Scientist: Which surface of the target does the binder cover?

Colleague: A patch of loops, with adjoining helix and strand residues, on a HotDog ACOT-type domain-containing protein from Planctomycetota. The binder is a nanobody, numbered sequentially along its chain, as is the target. All structures and effects on binding here are computed, not measured.

Scientist: The target sequence is: MSSQSSDPTLISTTHLVKSEDLNHHQTLYAGRCTEWCVQMAYIAAENCFDEARPVVFMSIRSLSMRTPARLGEILRFEGRVDYIGESTIGIKVDAWKLQPKDDPKPVATGTFLFCTVDEQGRAEPHGLPALAGASSASQRRWKQDDLAVGRSPA

The starting nanobody is: QVQLVESGGGLVQAGGSLKVSCAASGRTLSKLAIAWFRQAPGKEREFVSGIVTKNLRLYADSVKGRFTISRDNTKNTVSLQMDSLKPEDTAVYYCAALEITPKGGIDFEDMEYWGQGTQVTVSS

Structure prediction before any mutation:
């Protein structure tokens, strides 16, 4: 069991697994889970700003499915800022299935990159500060991945 | 100029709680990124928690789930509620601030204004 969220100020979304969400193995489609992860990440990126501003999705940096989810299970998705570039924001999403009598069980984890844009859709600096520990291996990897994607979104 | 004054430090037993506060003057909090750092004897100063916008709160891994940062724009203060304290949380806690600019890329390792610090001691 990896970490669970311990930040009470994190933003979350909740989804009920319904029959239309299942594959032929009776577990949640990976594509649907991915969609829910990206939605959570988008909300977390927008929530970085005091006033709404245009933010576009750039890339899925990583995504791992951990435990299958089944009909009727309730999933909680949590997003937090993991990286801040000049015009980009990296979000880590963790997803759990809620269990009535046990700790939540991890379902998925991923990292997602977003870009702030002007009215013409071109990358625009957002003014947020870089995270502390910018020399850590994790932050260096994020920066490498950001630069590799760093074109204006279409 | 921005001036920062910390308060609320003290001695507390392990498992206890303490709240430290940072009062800012000279500039409104909406134009500042505010962060808490701490420095234990013989160690380098380390980031604890930061607040950049009303919704963007950051925490070091070592304090996640135990510490909560909050901002009160009416009183121009930032507070750090510290719960489930451990002896290793013993340190001088510093409030620091940086003006937010349109160019971004603010590095918490390069904060512009610093308070004098407040001692937090957690006994076993």
């Amino acid at each position: 069991m990896s970490s669970q969220s311990s930040d009470p100020t994190l933003i979350s979304t909740t989804h009920l697994v319904k029959s239309e969400d299942l594959n032929h193995h009776q577990t949640l489609y990976a594509g649907r889970c991915t969609e829910w992860c990206v939605q959570m990440a988008y909300i977390a990126a927008e929530n970085c700003f005091d006033e709404a501003r245009p933010v576009v999705f750039m890339s899925i940096r990583s995504l791992s499915m951990r435990t299958p989810a089944r009909l009727g299970e309730i999933l909680r998705f949590e997003g937090r800022v993991d990286y801040i570039g000049e015009s980009t924001i990296g979000i880590k999403v963790d997803a759990w299935k809620l269990q009535p009598k046990d700790d939540p069980k991890p379902v998925a984890t991923g990292t997602f990159l977003f870009c702030t844009v002007d009215e013409q859709g071109r990358a625009e600096p957002h003014g947020l500060p870089a995270l502390a520990g910018a020399s850590s291996a994790s932050q260096r990897r994020w920066k490498q991945d950001d630069l590799a994607v760093g074109r204006s979104p279409a | 100029q921005v001036q920062l004054v910390e308060s609320g430090g003290g001695l507390v037993q392990a498992g206890g709680s303490l709240k430290v506060s940072c009062a800012a003057s000279g500039r409104t909090l909406s134009k500042l990124a505010i962060a808490w750092f701490r420095q234990a004897p013989g160690k380098e100063r380390e980031f604890v928690s930061g607040i950049v916008t009303k919704n963007l709160r950051l925490y070091a891994d070592s304090v996640k789930g135990r510490f909560t940062i909050s901002r009160d724009n009416t009183k121009n203060t930032v507070s750090l509620q510290m719960d489930s304290l451990k002896p290793e949380d013993t340190a001088v806690y510093y409030c620091a601030a940086l003006e937010i600019t349109p160019k971004g890329g603010i590095d918490f390792e390069d904060m512009e204004y610093w308070g004098q610090g407040t001692q937090v001691t957690v006994s076993s």

How do they meet?

Colleague: The nanobody's CDR2 loop lies against the target's Asn47, Cys48, Asp50 and Val81, and reaches its N-terminal segment. CDR3 rests on the target loop from Pro129 to Ala132, as do parts of CDR2 and framework residue Phe47.

Scientist: What happens with isoleucine in place of Asn55 in CDR2 and glutamate in place of Thr101 in CDR3?

Colleague: This mutant is predicted to destabilize the complex. Asn55 hydrogen-bonds to the target's Asn47, which an isoleucine side chain cannot do, while Thr101 only grazes the target. The mutant has no reliable binding geometry, so blaming the lost bond is an inference.

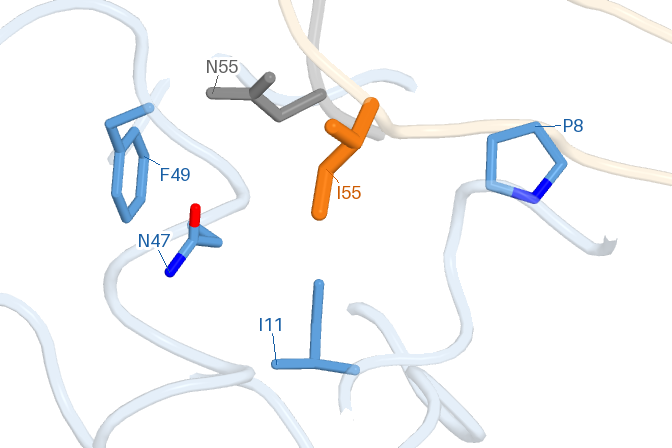
Isoleucine in place of Asn55 near target Ile11 and Asn47, with the old side chain gray, the new one orange and target residues blue. Throughout, dashed lines are the polar contacts of just the one model drawn; the description keeps to bonds found in a majority of the models.

Scientist: And asparagine in place of Thr101, with serine in place of Gly105, both in CDR3?

Colleague: The pair is computed to be favorable and becomes the parent sequence. Position 101 still brushes the target's Gly127, and position 105 trades a faint touch on Leu128 for one on Glu86. Such marginal contacts don't explain the gain.

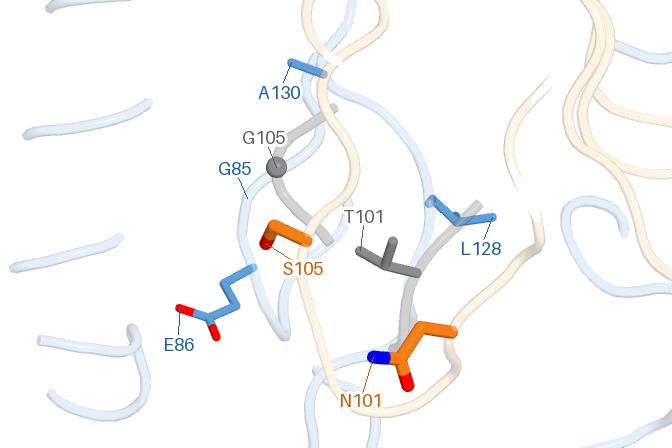
Serine in place of Gly105 and asparagine in place of Thr101, with target Glu86, Leu128 and Ala130.

Scientist: What about arginine in place of Lys54, leucine in place of Ile100 and asparagine in place of Ile106?

Colleague: Together they are predicted to boost binding, and all carry forward. Lys54 holds the target's Asp50 only through its own backbone; arginine adds packing, further hydrogen bonding and a salt bridge. Asn106 gives up a backbone bond to target Ala130 but bonds to Gly127's backbone, while Leu100 barely reaches the target. The charge pairing plausibly helps, though it isn't isolated.

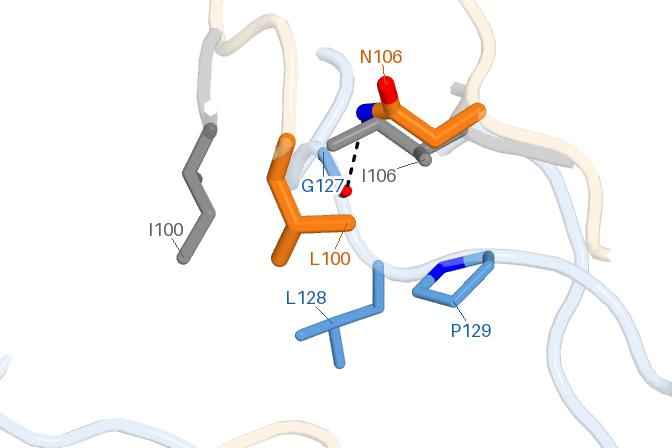
Asparagine in place of Ile106 and leucine in place of Ile100, beside target Gly127 to Pro129.

Scientist: Suppose we put phenylalanine in place of Leu56 and histidine in place of Gly104?

Colleague: That is expected to be a weaker binder. Leu56 nestles among the target's Cys48, Val81 and Leu128. The ring also reaches Ile84 and Pro129, but the nanobody shifts and Arg54 loses its salt bridge. His104 finds no lasting partner. Extra bulk may pull CDR2 out of position.

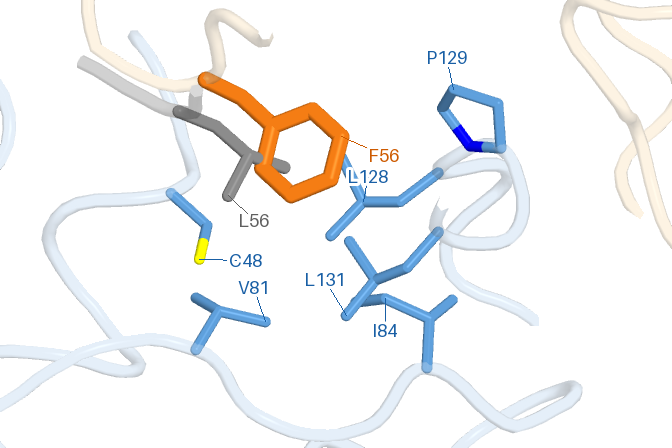
Phenylalanine in place of Leu56 among target Cys48, Val81, Ile84 and Leu128.

Scientist: How about glutamine in place of Asn55, methionine in place of Leu56 and lysine in place of Tyr59?

Colleague: These CDR2 mutations are predicted to diminish binding sharply, leaving no dependable pose. Tyr59 hardly contacts the target, so I suspect the other two: longer, more flexible side chains may fit poorly against the target's Asn47 and the hydrophobic patch at Val81.

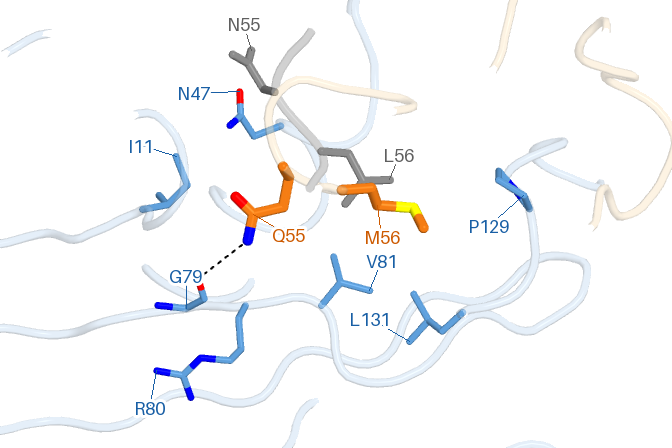
Glutamine in place of Asn55 and methionine in place of Leu56, near target Asn47 and Val81.

Scientist: And tyrosine in place of both Thr53 and Asn55?

Colleague: The result is computed to be unfavorable. Thr53 hydrogen-bonds to the backbone of target Cys48, and Asn55 to Asn47. The rings lose both bonds and instead lean on the target's Phe49, Asp50, Ile11 and Asn47, while Arg54's hold on Asp50 loosens. Added packing apparently can't replace these polar links.

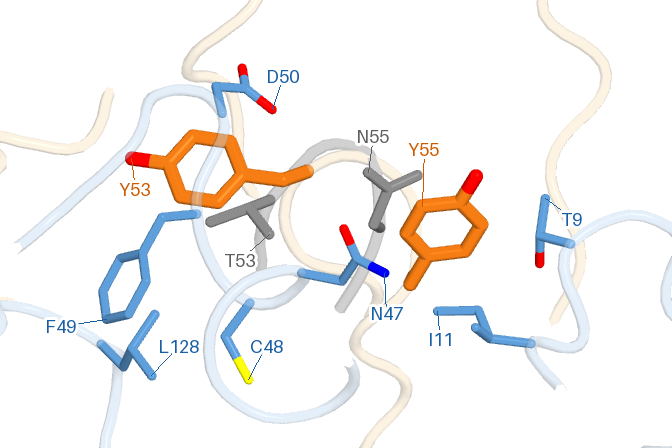
Tyrosine in place of Thr53 and Asn55, with target Ile11 and Asn47 to Asp50.

Scientist: What does proline in place of Tyr59 do, with asparagine in place of Glu109?

Colleague: Predicted binding is essentially unchanged, and the parent sequence stays. Proline drops a glancing contact with the target's Asp7, and position 109 has no steady contact either way, which probably explains the tolerance.

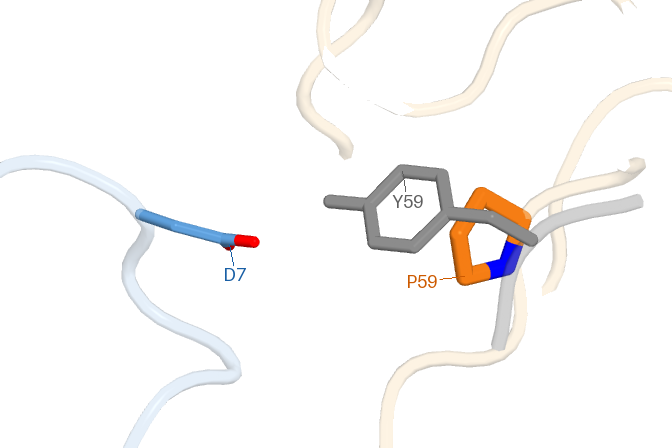
Proline in place of Tyr59 near target Asp7.

Scientist: Now aspartate in place of Leu56, valine in place of Leu58 and arginine in place of Tyr59?

Colleague: This mutant is expected to be a much weaker binder, and no trustworthy pose emerges. Both leucines cover hydrophobic target surface, Leu58 at Ile84 and Leu131. Burying aspartate's charge where Leu56 sits is the likeliest problem, though the three effects can't be separated.

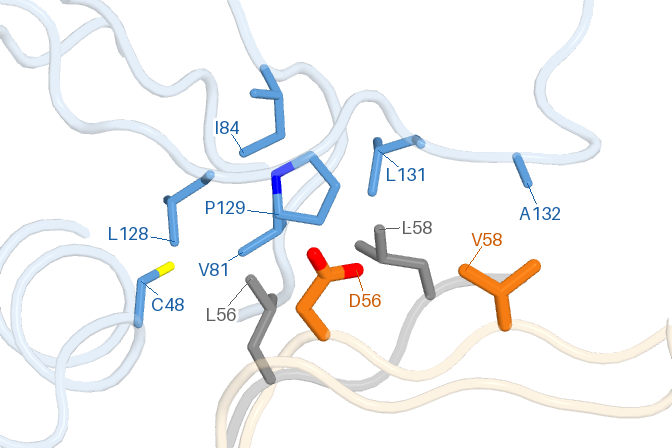
Aspartate in place of Leu56 and valine in place of Leu58, with target Val81, Ile84 and Leu131.

Scientist: What about isoleucine in place of Val52 and lysine in place of Gly104?

Colleague: They are predicted to stabilize the complex, giving a new parent sequence. Ile52 presses on the target's Pro129 as valine does, perhaps more snugly with its extra carbon. Lys104 only skims target Pro125 and Gly127, but neighboring Ser105 now rests against Glu86. Either mutation could be responsible.

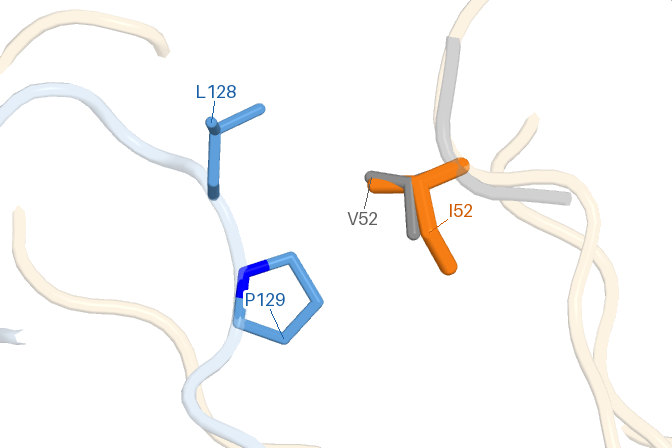
Isoleucine in place of Val52 beside target Leu128 and Pro129.

Scientist: And serine in place of Pro102, with aspartate in place of Glu112?

Colleague: That CDR3 pair is computed to be unfavorable. Pro102's backbone hydrogen bond to the target's Arg53 disappears, as do the contacts of Leu100 and Ser105, although Leu98 gains target Pro129. Position 112 stays off the interface. Losing proline's rigidity may let the loop rearrange.

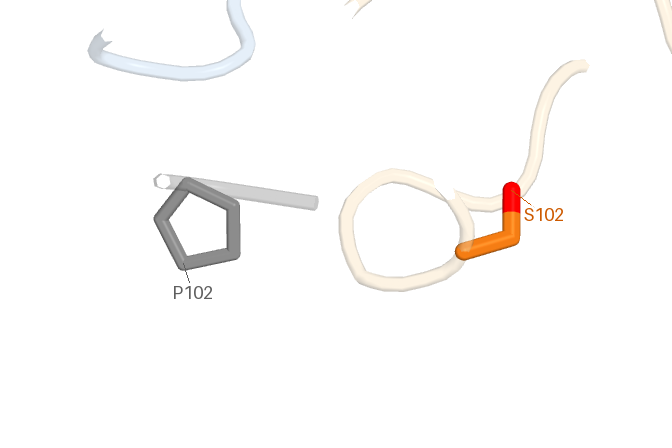
Serine in place of Pro102, with the old binder laid onto the new pose and no target residue close enough to draw.

Scientist: How does glutamate in place of Leu58 fare, with glutamine in place of Tyr59?

Colleague: It is computed to be about neutral and isn't kept. Glu58 loses the target's Ile84 but retains Leu131 and hydrogen-bonds to Ala132's backbone, while Gln59 grazes Gly133. A few contacts elsewhere fade, so gains and losses may cancel. Position 58 evidently tolerates a charge.

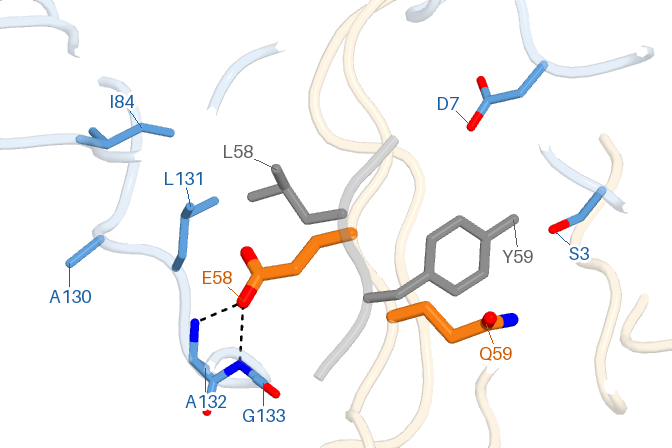
Glutamate in place of Leu58 and glutamine in place of Tyr59, with target Asp7 and Leu131 to Gly133.

Scientist: What of asparagine in place of Thr53 and alanine in place of Asn106?

Colleague: The complex is predicted to be greatly destabilized. Asn53 keeps the bond to target Cys48, but its packing moves to Asp50. Ala106 exchanges the bond to target Gly127 for a backbone bond to Ala130 and contact with Pro129. Pro102 loses its bond too. These modest changes don't account for so large a drop.

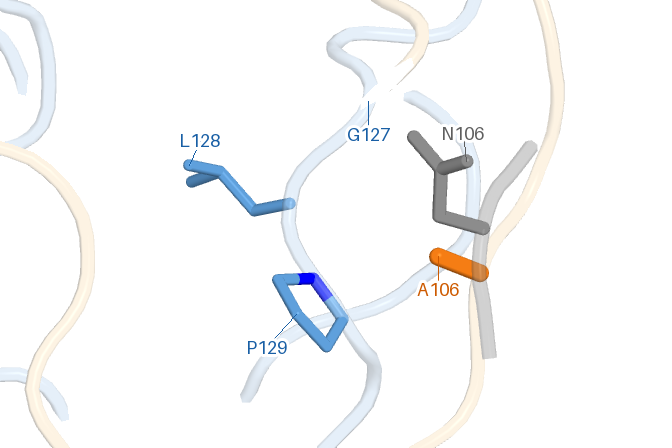
Alanine in place of Asn106 beside target Gly127 to Pro129.

Scientist: And glutamate in place of Arg57, with phenylalanine in place of Asp107?

Colleague: Expect a weaker binder. Glu57 stays against the target's Pro8 but loses the backbone bond to Thr9, and its charge may be unwelcome near Asp7. Phe107 gains packing on target Glu86 and Ala130, while Phe47 takes over Leu131 from Leu58, yet that apparently doesn't compensate.

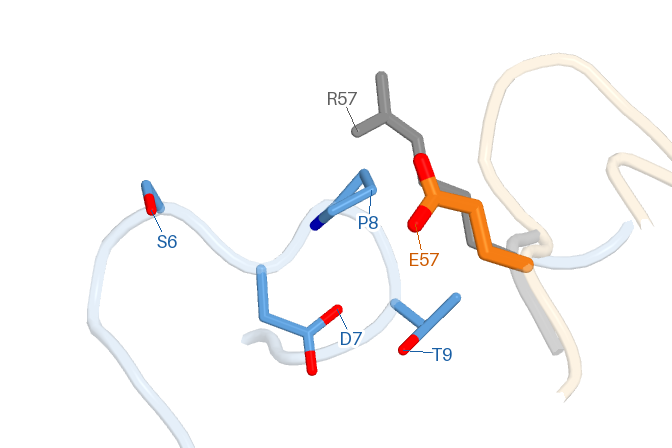
Glutamate in place of Arg57 beside target Ser6 to Thr9.

Scientist: What if serine in place of Pro102 and aspartate in place of Glu112 come with leucine in place of Asn106 and valine in place of Phe108?

Colleague: This combination is predicted to boost binding, and all four enter the parent sequence. The pose shifts: Leu106 lies on the target's Pro129 and Ala132 and bonds backbone to backbone with Ala130, while Val108 leaves the surface phenylalanine covered. Asn101 forms a backbone bond with target Gly127, and Lys103 a salt bridge with Glu86. Since Ser102 and Asp112 are computed to be unfavorable as a pair, the gain probably depends on positions 106 and 108 reseating CDR3.

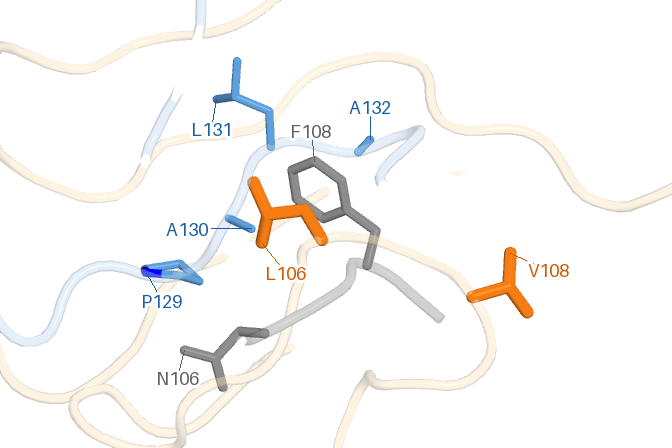
Leucine in place of Asn106 and valine in place of Phe108 by target Pro129 to Ala132, with the old binder laid onto the new pose.

Scientist: How about phenylalanine in place of Leu32 in CDR1, threonine in place of Arg57 and proline in place of Leu58?

Colleague: The trio is expected to give a stronger binder and is carried forward. Position 57 moves from the target's Thr9 to Pro8, and Pro58 keeps leucine's contact with Leu131. Phe32 has no steady contact, but adjacent Ala33 now meets target Pro129. Subtle loop reshaping may be the cause.

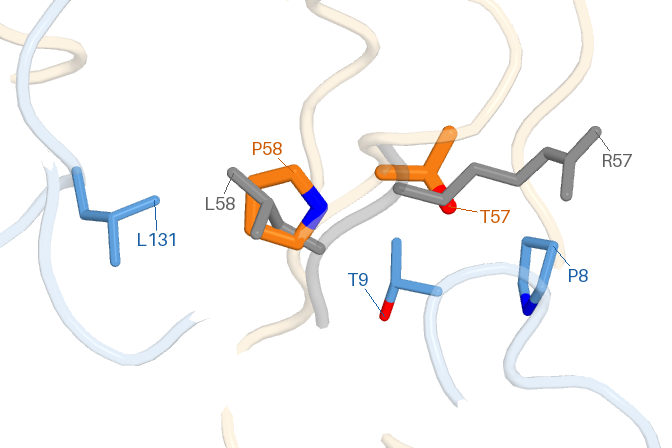
Threonine in place of Arg57 and proline in place of Leu58, with target Pro8, Thr9 and Leu131.

Scientist: And threonine in place of Asn55, with phenylalanine in place of Leu106?

Colleague: They are predicted to diminish binding. Thr55 bonds to the backbone of target Asn47 rather than its side chain. Phe106 keeps target Ala130 and Ala132 but loses Pro129, and Thr57 slips off Pro8. Both replacements may simply fit less well.

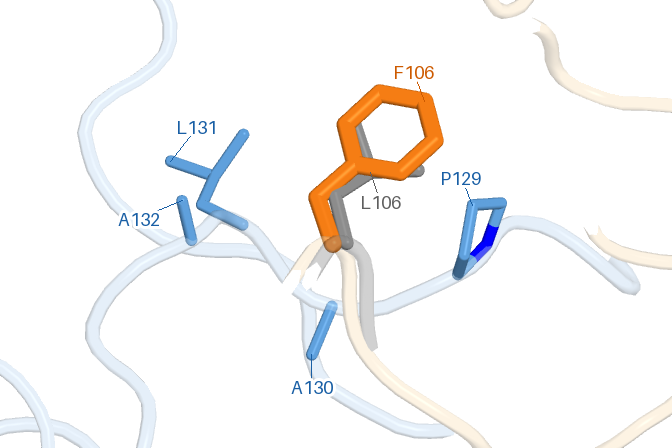
Phenylalanine in place of Leu106 beside target Pro129 to Ala132.

Scientist: Which design comes out best overall?

Colleague: The parent sequence that gains Phe32, Thr57 and Pro58. It is expected to be a much stronger binder than the start, with a confidently modelled interface: QVQLVESGGGLVQAGGSLKVSCAASGRTLSKFAIAWFRQAPGKEREFVSGIITRNLTPYADSVKGRFTISRDNTKNTVSLQMDSLKPEDTAVYYCAALELNSKKSLDVEDMDYWGQGTQVTVSS

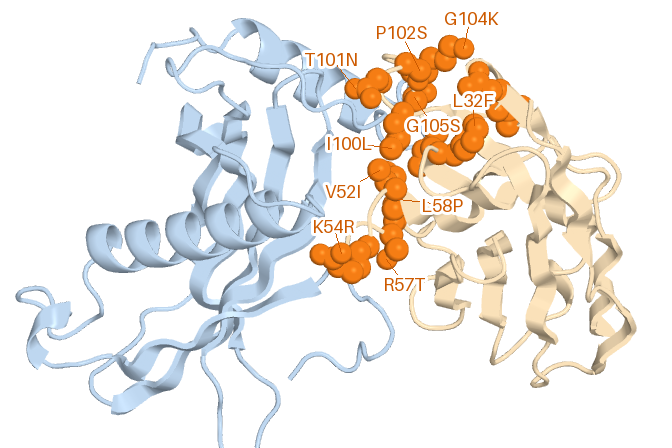
The final complex, target pale blue and binder pale orange, with side chains that differ from the start as orange spheres.

Scientist: So what does this target want from a binder?

Colleague: The predictions favor a closely fitted CDR2: small, polar Thr53 and Asn55 bonding to the target's Cys48 and Asn47, positive Arg54 pairing with Asp50, and Leu56 against Cys48 and Val81. They favor aliphatic side chains, notably Ile52 and Leu106, around the target's Pro129, with CDR3 bonding to that loop's backbone and Lys103 meeting Glu86. Positions 58, 59 and 109 look more forgiving. Avoid aromatic bulk at 53, 55, 56 and 106, and negative charge at 56 or 57. Every mutant replacing Thr53, Asn55 or Leu56 is predicted to bind more weakly, but the mutations always come in groups, so each preference remains an inference.